Q: The target is the sulfur carrier protein ThiS, from the Bacteroidota/Chlorobiota group.

Target sequence: MKVRVNSEKYELNDGDRVIALLKRLDLEGKKGFAVAVNAEVVPRSRWSDFLLHEEDEIIIISAAQGG

Starting nanobody, numbered sequentially along the chain: QVQLVESGGGLVQPGGSLRLSCAASGSLSDDNIYGWYRQAPGKQRELVAHILFDDFTLYADSVKGRFTISRDNAKNTVYLQMNSLKPEDTAVYYCNERTVGVDPVRGRFIPSYNSWGQGTQVTVSS

The predicted pose of the binder on its target:
Amino acid sequence: MKVRVNSEKYELNDGDRVIALLKRLDLEGKKGFAVAVNAEVVPRSRWSDFLLHEEDEIIIISAAQGG
Amino acid sequence: QVQLVESGGGLVQPGGSLRLSCAASGSLSDDNIYGWYRQAPGKQRELVAHILFDDFTLYADSVKGRFTISRDNAKNTVYLQMNSLKPEDTAVYYCNERTVGVDPVRGRFIPSYNSWGQGTQVTVSS
């Protein structure tokens, strides 16, 4: 299946969860970011079981300090 | 769900500082989004800052570099440190807890819950 991550297309396996994408992006186990799917944040505790679908729009949001 | 009570508002001169507190009636959750919003007279309520988990923060462009959101899990409290205050920061400030609903098996979101405090007035004036 194909998804978009920060407007770029990625190909994943059918049935992949958020965590599979993060492994692909070398982000598994790293801190300081959030993941939104179709404009809604997926809680960190749900990354391992949240199912992704064809043409999902995913945003990786880097941590920002105010100022 | 949780009850939220804001405090720390008041009258301050331009350039001054205030620290707002939001005391929760229960434990803060890493699965929730905590935030500060504000509403000036005759305007819509707008986002000021979010804190996700215990370390991920987002700010409105108008407050970046001046405001800092933080949380203290031991005190069940979310803070907003406001520095370099300007008259346009005058508003009622509201604390928010958002519980994101998910159906992970289907990869879908379900309706979220929002809890709001009653608000605390911040007035920046000479």

A: Every structure and every change in binding described here is a computed prediction, not a measurement.

Q: The first step is G107T, in the binder's CDR3, where Gly107 only grazes the target's Phe50, Leu51 and His53. Does the variant retain, exceed or fall short of the starting design's binding?

A: It is predicted to fall short, and no reliable pose emerges. Glycine allows backbone shapes that a branched threonine resists, which may matter in this loop.

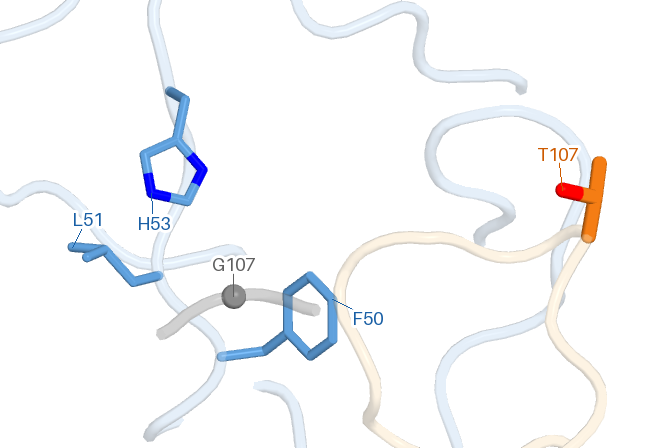
G107T laid onto the earlier pose near the target's Phe50, Leu51 and His53, with the old side chain gray, the new one orange and target residues blue. Each close-up shows one of several predicted models, with close polar atoms joined by dashes; some don't hold up in repeat predictions, and the text doesn't count them.

Q: In CDR2, the binder's Phe56 rests against the target's Gly32, Phe33, Ala34, Ile61, Ser62 and Ala63. Is F56Y a good or bad idea for binding?

A: A bad idea: predicted binding drops, and the complex becomes uncertain. Tyrosine adds a hydroxyl to an already large ring, and this mostly nonpolar patch may have no room for it.

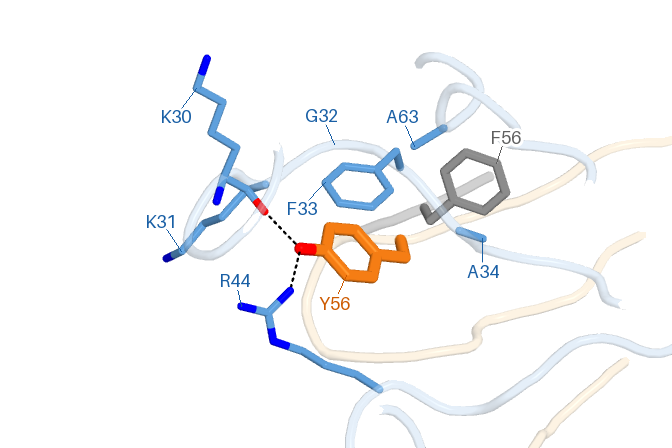
F56Y with the target's Gly32, Phe33, Ala34 and Ala63.

Q: Does F56M, replacing that same ring, lose affinity for the target?

A: Yes, predicted affinity is lost, again without a dependable pose. Methionine is nonpolar but long and flexible, so being hydrophobic is apparently not enough here.

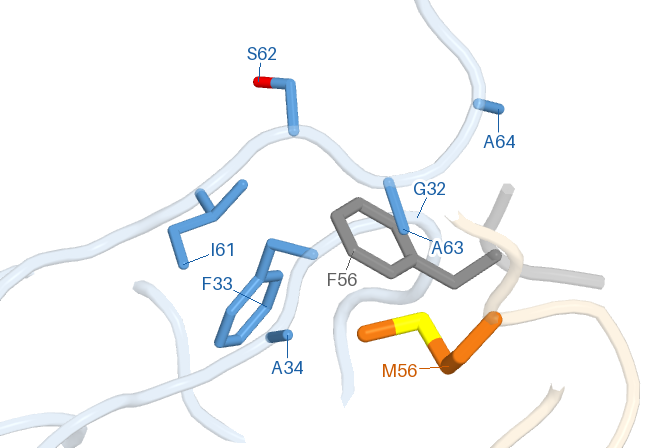
F56M with the target's Gly32 to Ala34 and Ile61 to Ala64.

Q: The binder's Thr57, also in CDR2, has no lasting contact with the target. Does T57L match, exceed or fall short of the running best, still the starting design?

A: It roughly matches it in the prediction and is not kept. Leucine makes no steady contact either, which probably explains the indifference. Elsewhere, the binder's Phe53 trades the target's Ala34 and Arg44 for Val41, and the binder's Val100 leaves the target's Glu40.

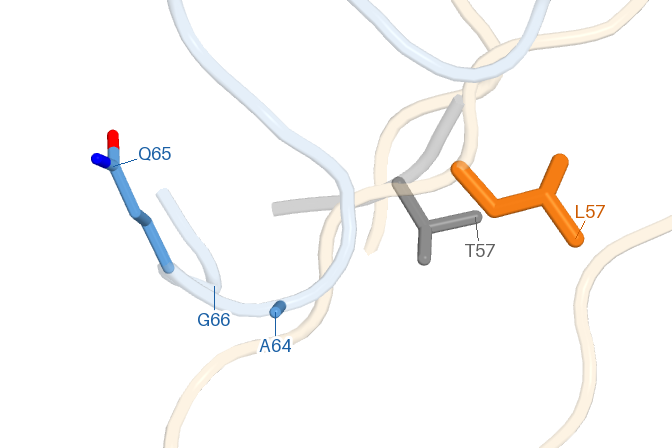
T57L with the target's Ala64, Gln65 and Gly66.

Q: In CDR3, the binder's Phe109 lies against the target's Val37, Glu40, Val41, Val42 and Phe50. F109Q: good idea or bad?

A: Bad; computed binding drops, with no convincing placement of the binder. A polar amide is probably a poor substitute for a ring among valines and a phenylalanine.

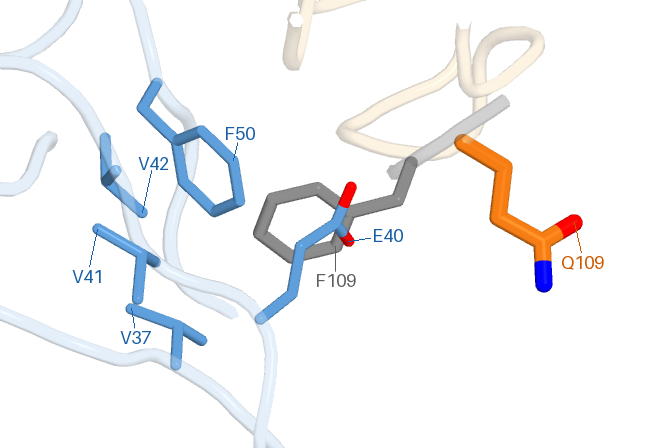
F109Q with the target's Val37, Glu40, Val41, Val42 and Phe50.

Q: Does F109L, putting leucine against that same patch, cost affinity?

A: Yes, it is predicted to, and the pose is unresolved. Leucine is nonpolar but smaller and not flat, suggesting that the ring's size or shape matters.

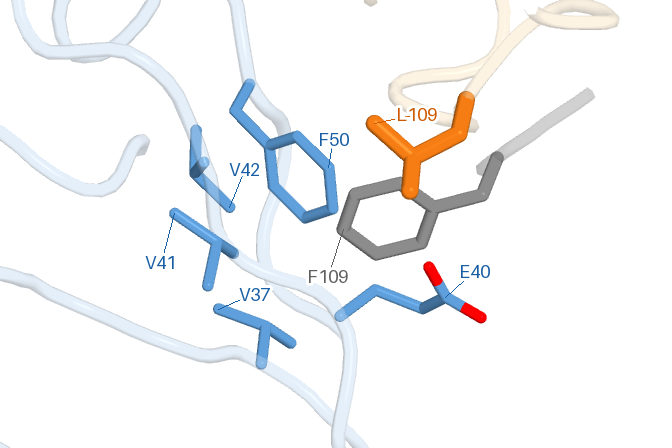
F109L with the target's Val37, Glu40, Val41, Val42 and Phe50.

Q: F56V returns to the binder's ring beside the target's Gly32 to Ala34 and Ile61 to Ala63. How does it compare with the running best?

A: It exceeds it in predicted binding and becomes the running best. Valine keeps all those contacts except the target's Ser62, and the salt bridge to the target's Arg44 passes from the binder's Asp55 to Asp54. A compact side chain may let CDR2 settle in a way that the longer phenylalanine, tyrosine and methionine do not.

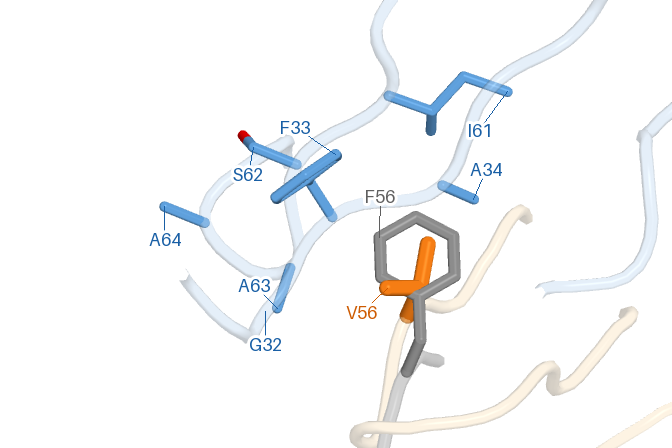
F56V with the target's Gly32 to Ala34 and Ile61 to Ala64.

Q: The binder's Phe53, in CDR2, now touches the target's Ala34, Arg44 and Trp47. Is F53L a good or bad idea?

A: A bad one: predicted binding drops sharply, and no trustworthy pose remains. Leucine's forked shape may fit poorly where the flat ring sits, and its side chain offers no hydrogen bond in exchange.

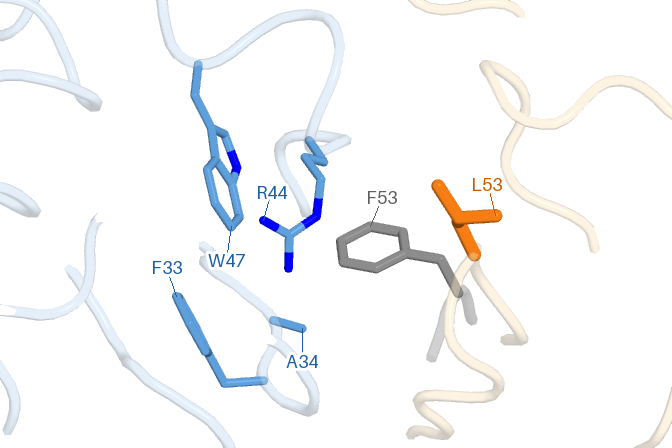
F53L with the target's Phe33, Ala34, Arg44 and Trp47.

Q: Next door, the binder's Asp54 forms the salt bridge with the target's Arg44. Does D54K lose affinity?

A: Yes, a large loss is predicted, and the binding mode is unclear. Reversing the charge removes the salt bridge and likely brings repulsion from that arginine.

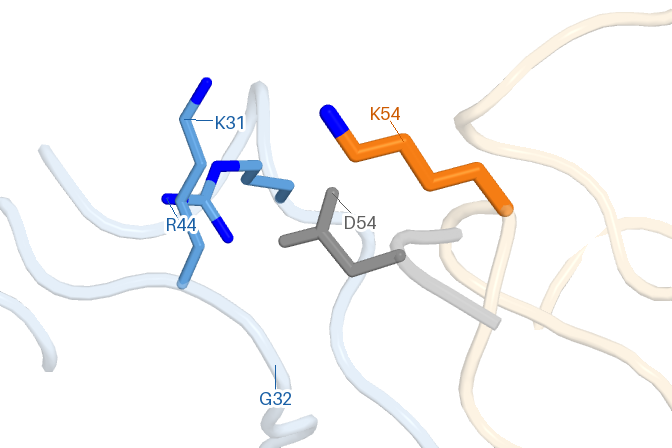
D54K laid onto the earlier pose, with the target's Lys31, Gly32 and Arg44.

Q: The binder's Phe109 still covers the target's Val37, Glu40 to Val42 and Phe50. Does F109I retain, exceed or fall short of the running best's binding?

A: It falls far short in the prediction, with no credible pose. Like leucine and glutamine, isoleucine presumably cannot cover the patch as the ring does.

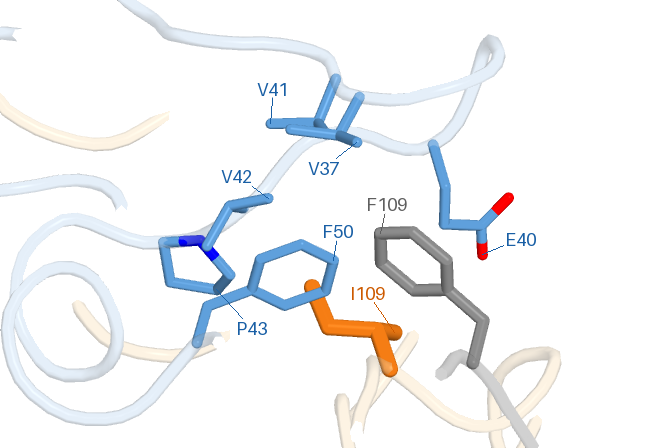
F109I with the target's Val37, Glu40 to Pro43 and Phe50.

Q: In CDR3, the binder's Arg106 has a backbone hydrogen bond with the target's His53. R106H: good or bad for binding?

A: Bad; modelled binding drops. The new histidine loses that bond and merely brushes the target's Leu51. The binder's Pro104 loses its contact with the target's Asp49 and its backbone bond to Leu51, which now bonds to the binder's Gly107. The binder's Val102 gains a backbone hydrogen bond with the target's Arg46. The loop seems to shift into a less favorable arrangement.

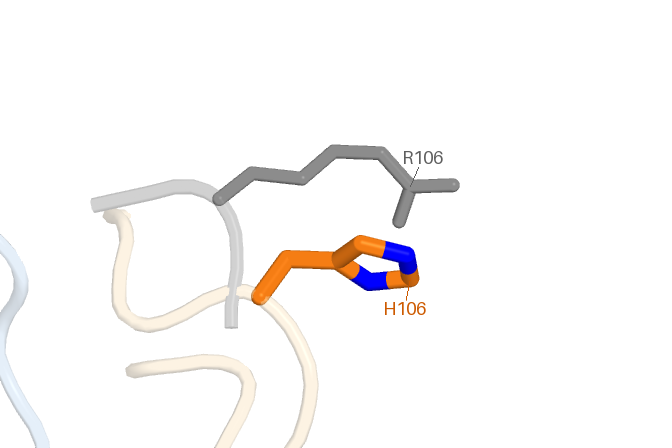
R106H, with no target residue close enough to be drawn.

Q: In CDR1, the binder's Asp31 sits against the target's Pro43 and hydrogen-bonds to both the side chain and backbone of Ser45. Does D31M lose affinity?

A: Yes, predicted affinity falls steeply, and the pose is in doubt. The target's Ser45 lies near the start of a helix, where exposed backbone NH groups suit a carboxylate. Methionine probably cannot replace those bonds.

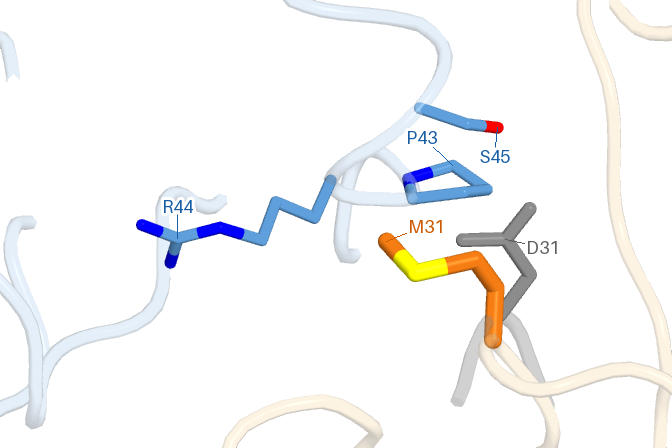
D31M laid onto the earlier pose, with the target's Pro43, Arg44 and Ser45.

Q: The binder's Val105, in CDR3, hardly reaches the target's Arg17 and Leu51. Where does V105A stand against the running best?

A: It exceeds it in computed binding and is carried forward alongside F56V. Alanine only skims the target's Asp49 and Leu51, so the contacts do not explain the gain. A smaller, unbranched residue may ease the loop's turn.

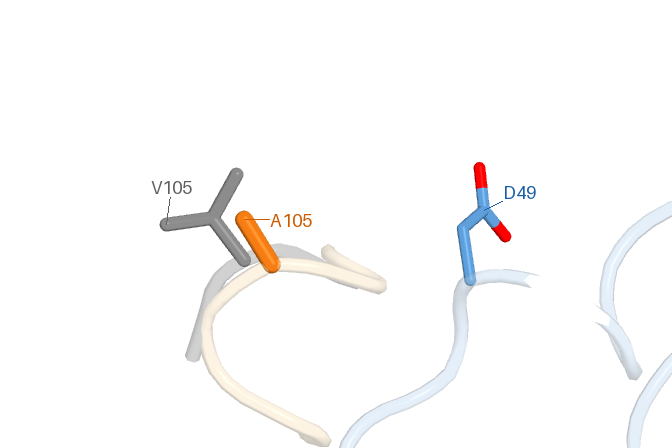
V105A with the target's Asp49.

Q: The binder's Phe53 now contacts the target's Ala34, Pro43, Arg44 and Trp47. Is F53N a good or bad idea?

A: A good idea: predicted affinity rises, and the mutation joins the running best. Asparagine keeps the target's Ala34 and Arg44, gives up Pro43 and Trp47, and hydrogen-bonds to the backbone of Phe33. The binder's Asp31 gains a bond to the backbone of the target's Arg44, and the binder's Leu52 moves from the target's Val41 to Ala34. The new bond at position 53 may repay the loss of the ring, as leucine could not.

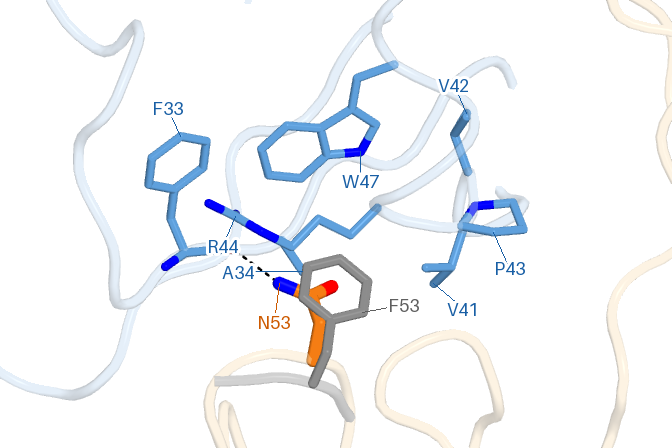
F53N with the target's Phe33, Ala34, Arg44 and Trp47.

Q: In CDR2, the binder's Leu58 leans on the target's Ile61. Does L58I cost affinity?

A: Yes, a great deal in the prediction. Isoleucine still touches the target's Ile61, while the binder's Pro104 loses contact with the target's Arg46. So small a change in contacts hardly explains the drop, though branching nearer the backbone could disturb the fit.

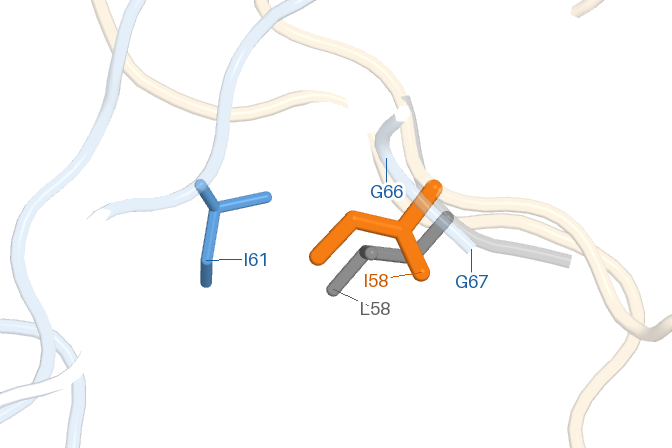
L58I with the target's Ile61, Gly66 and Gly67.

Q: The binder's Pro104, in CDR3, nestles against the target's Arg46, Asp49 and Phe50, with a backbone-to-backbone hydrogen bond to Leu51. Does P104E retain, exceed or fall short of the running best's binding?

A: It is predicted to fall well short, with no settled pose. Glutamate gives up the rigid ring that probably positions this backbone, and it puts negative charge near the target's Asp49.

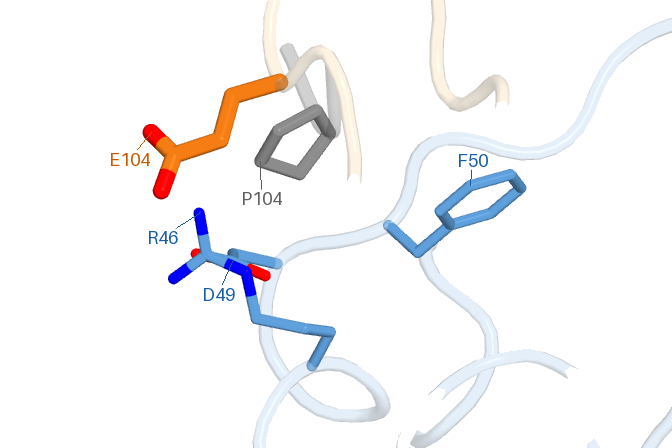
P104E laid onto the earlier pose, with the target's Arg46, Asp49 and Phe50.

Q: The binder's Arg108, also in CDR3, makes only glancing contact with the target's Phe50. R108V: good idea or bad?

A: Bad; expected binding drops heavily, and the binder cannot be placed reliably. That faint contact does not account for it. Valine may instead distort the loop next to the binder's Phe109.

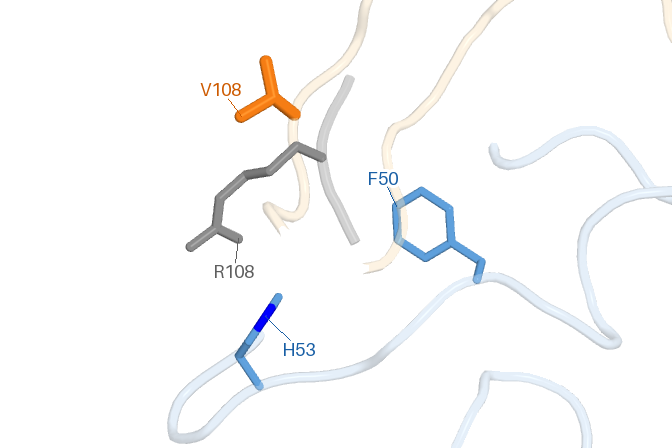
R108V laid onto the earlier pose, with the target's Phe50 and His53.

Q: With F56V, V105A and F53N in place, the binder's Phe109 still meets the target's Val37, Glu40 to Val42 and Phe50. Does F109L lose affinity in this setting?

A: Yes, the predicted loss is large, and the pose is again uncertain. The gains elsewhere do not seem to make the ring dispensable.

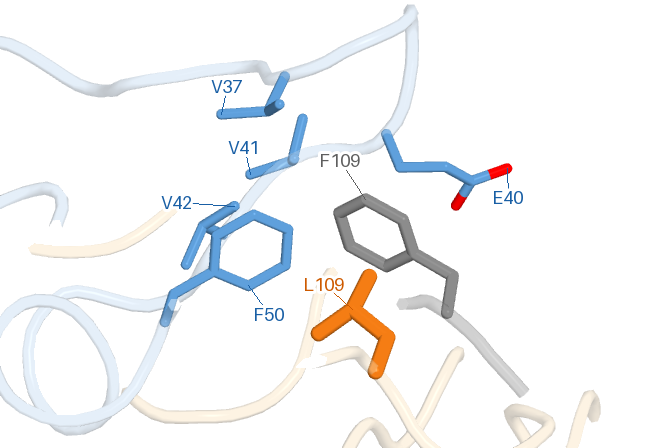
F109L with the target's Val37, Glu40, Val41, Val42 and Phe50.

Q: Which design is best overall?

A: The one carrying F53N, F56V and V105A. It is predicted to bind far better than the starting design, with a confidently modelled interface.

Its sequence: QVQLVESGGGLVQPGGSLRLSCAASGSLSDDNIYGWYRQAPGKQRELVAHILNDDVTLYADSVKGRFTISRDNAKNTVYLQMNSLKPEDTAVYYCNERTVGVDPARGRFIPSYNSWGQGTQVTVSS

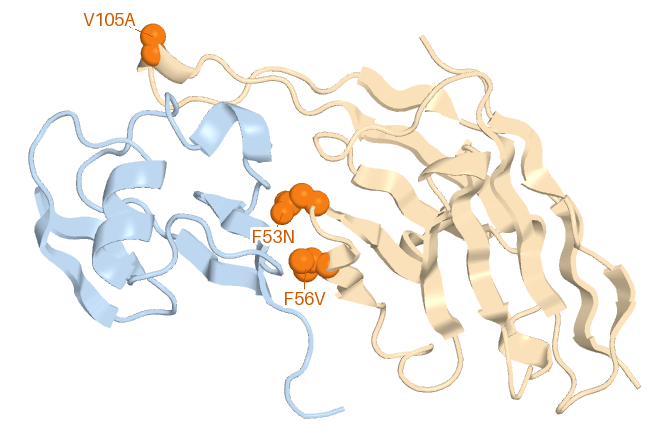
The whole final complex, with the target pale blue, the binder pale orange and the side chains that differ from the start as orange spheres.

Q: What does this target want from a binder?

A: The predictions favor phenylalanine at binder position 109, over the target's Val37, Val41, Val42 and Phe50. They also favor aspartates at binder positions 31 and 54, the first hydrogen-bonding to the target's Ser45 and the backbone of Arg44, the second pairing with Arg44's charge.

In CDR2, they favor asparagine at 53 to reach the backbone of the target's Phe33, a compact valine at 56 against the target's Gly32 to Ala34, and leucine at 58 on the target's Ile61. In CDR3, the binder's Pro104 and Arg106 hold the target's Leu51 and His53 through backbone hydrogen bonds, with a small alanine preferred between them. The binder's Arg98 pairs with the target's Glu40, and the binder's Val100 and Val102 pack around the target's Pro43, though no step tests those three.

The predictions argue against replacing the ring at binder position 109, reversing the charge at 54, removing the hydrogen bonds at 31, or placing long side chains at 56. They also warn against treating a swap as safe because it looks mild: isoleucine at 58, leucine at 53, and branched residues at the lightly contacting 107 and 108 all lower computed binding.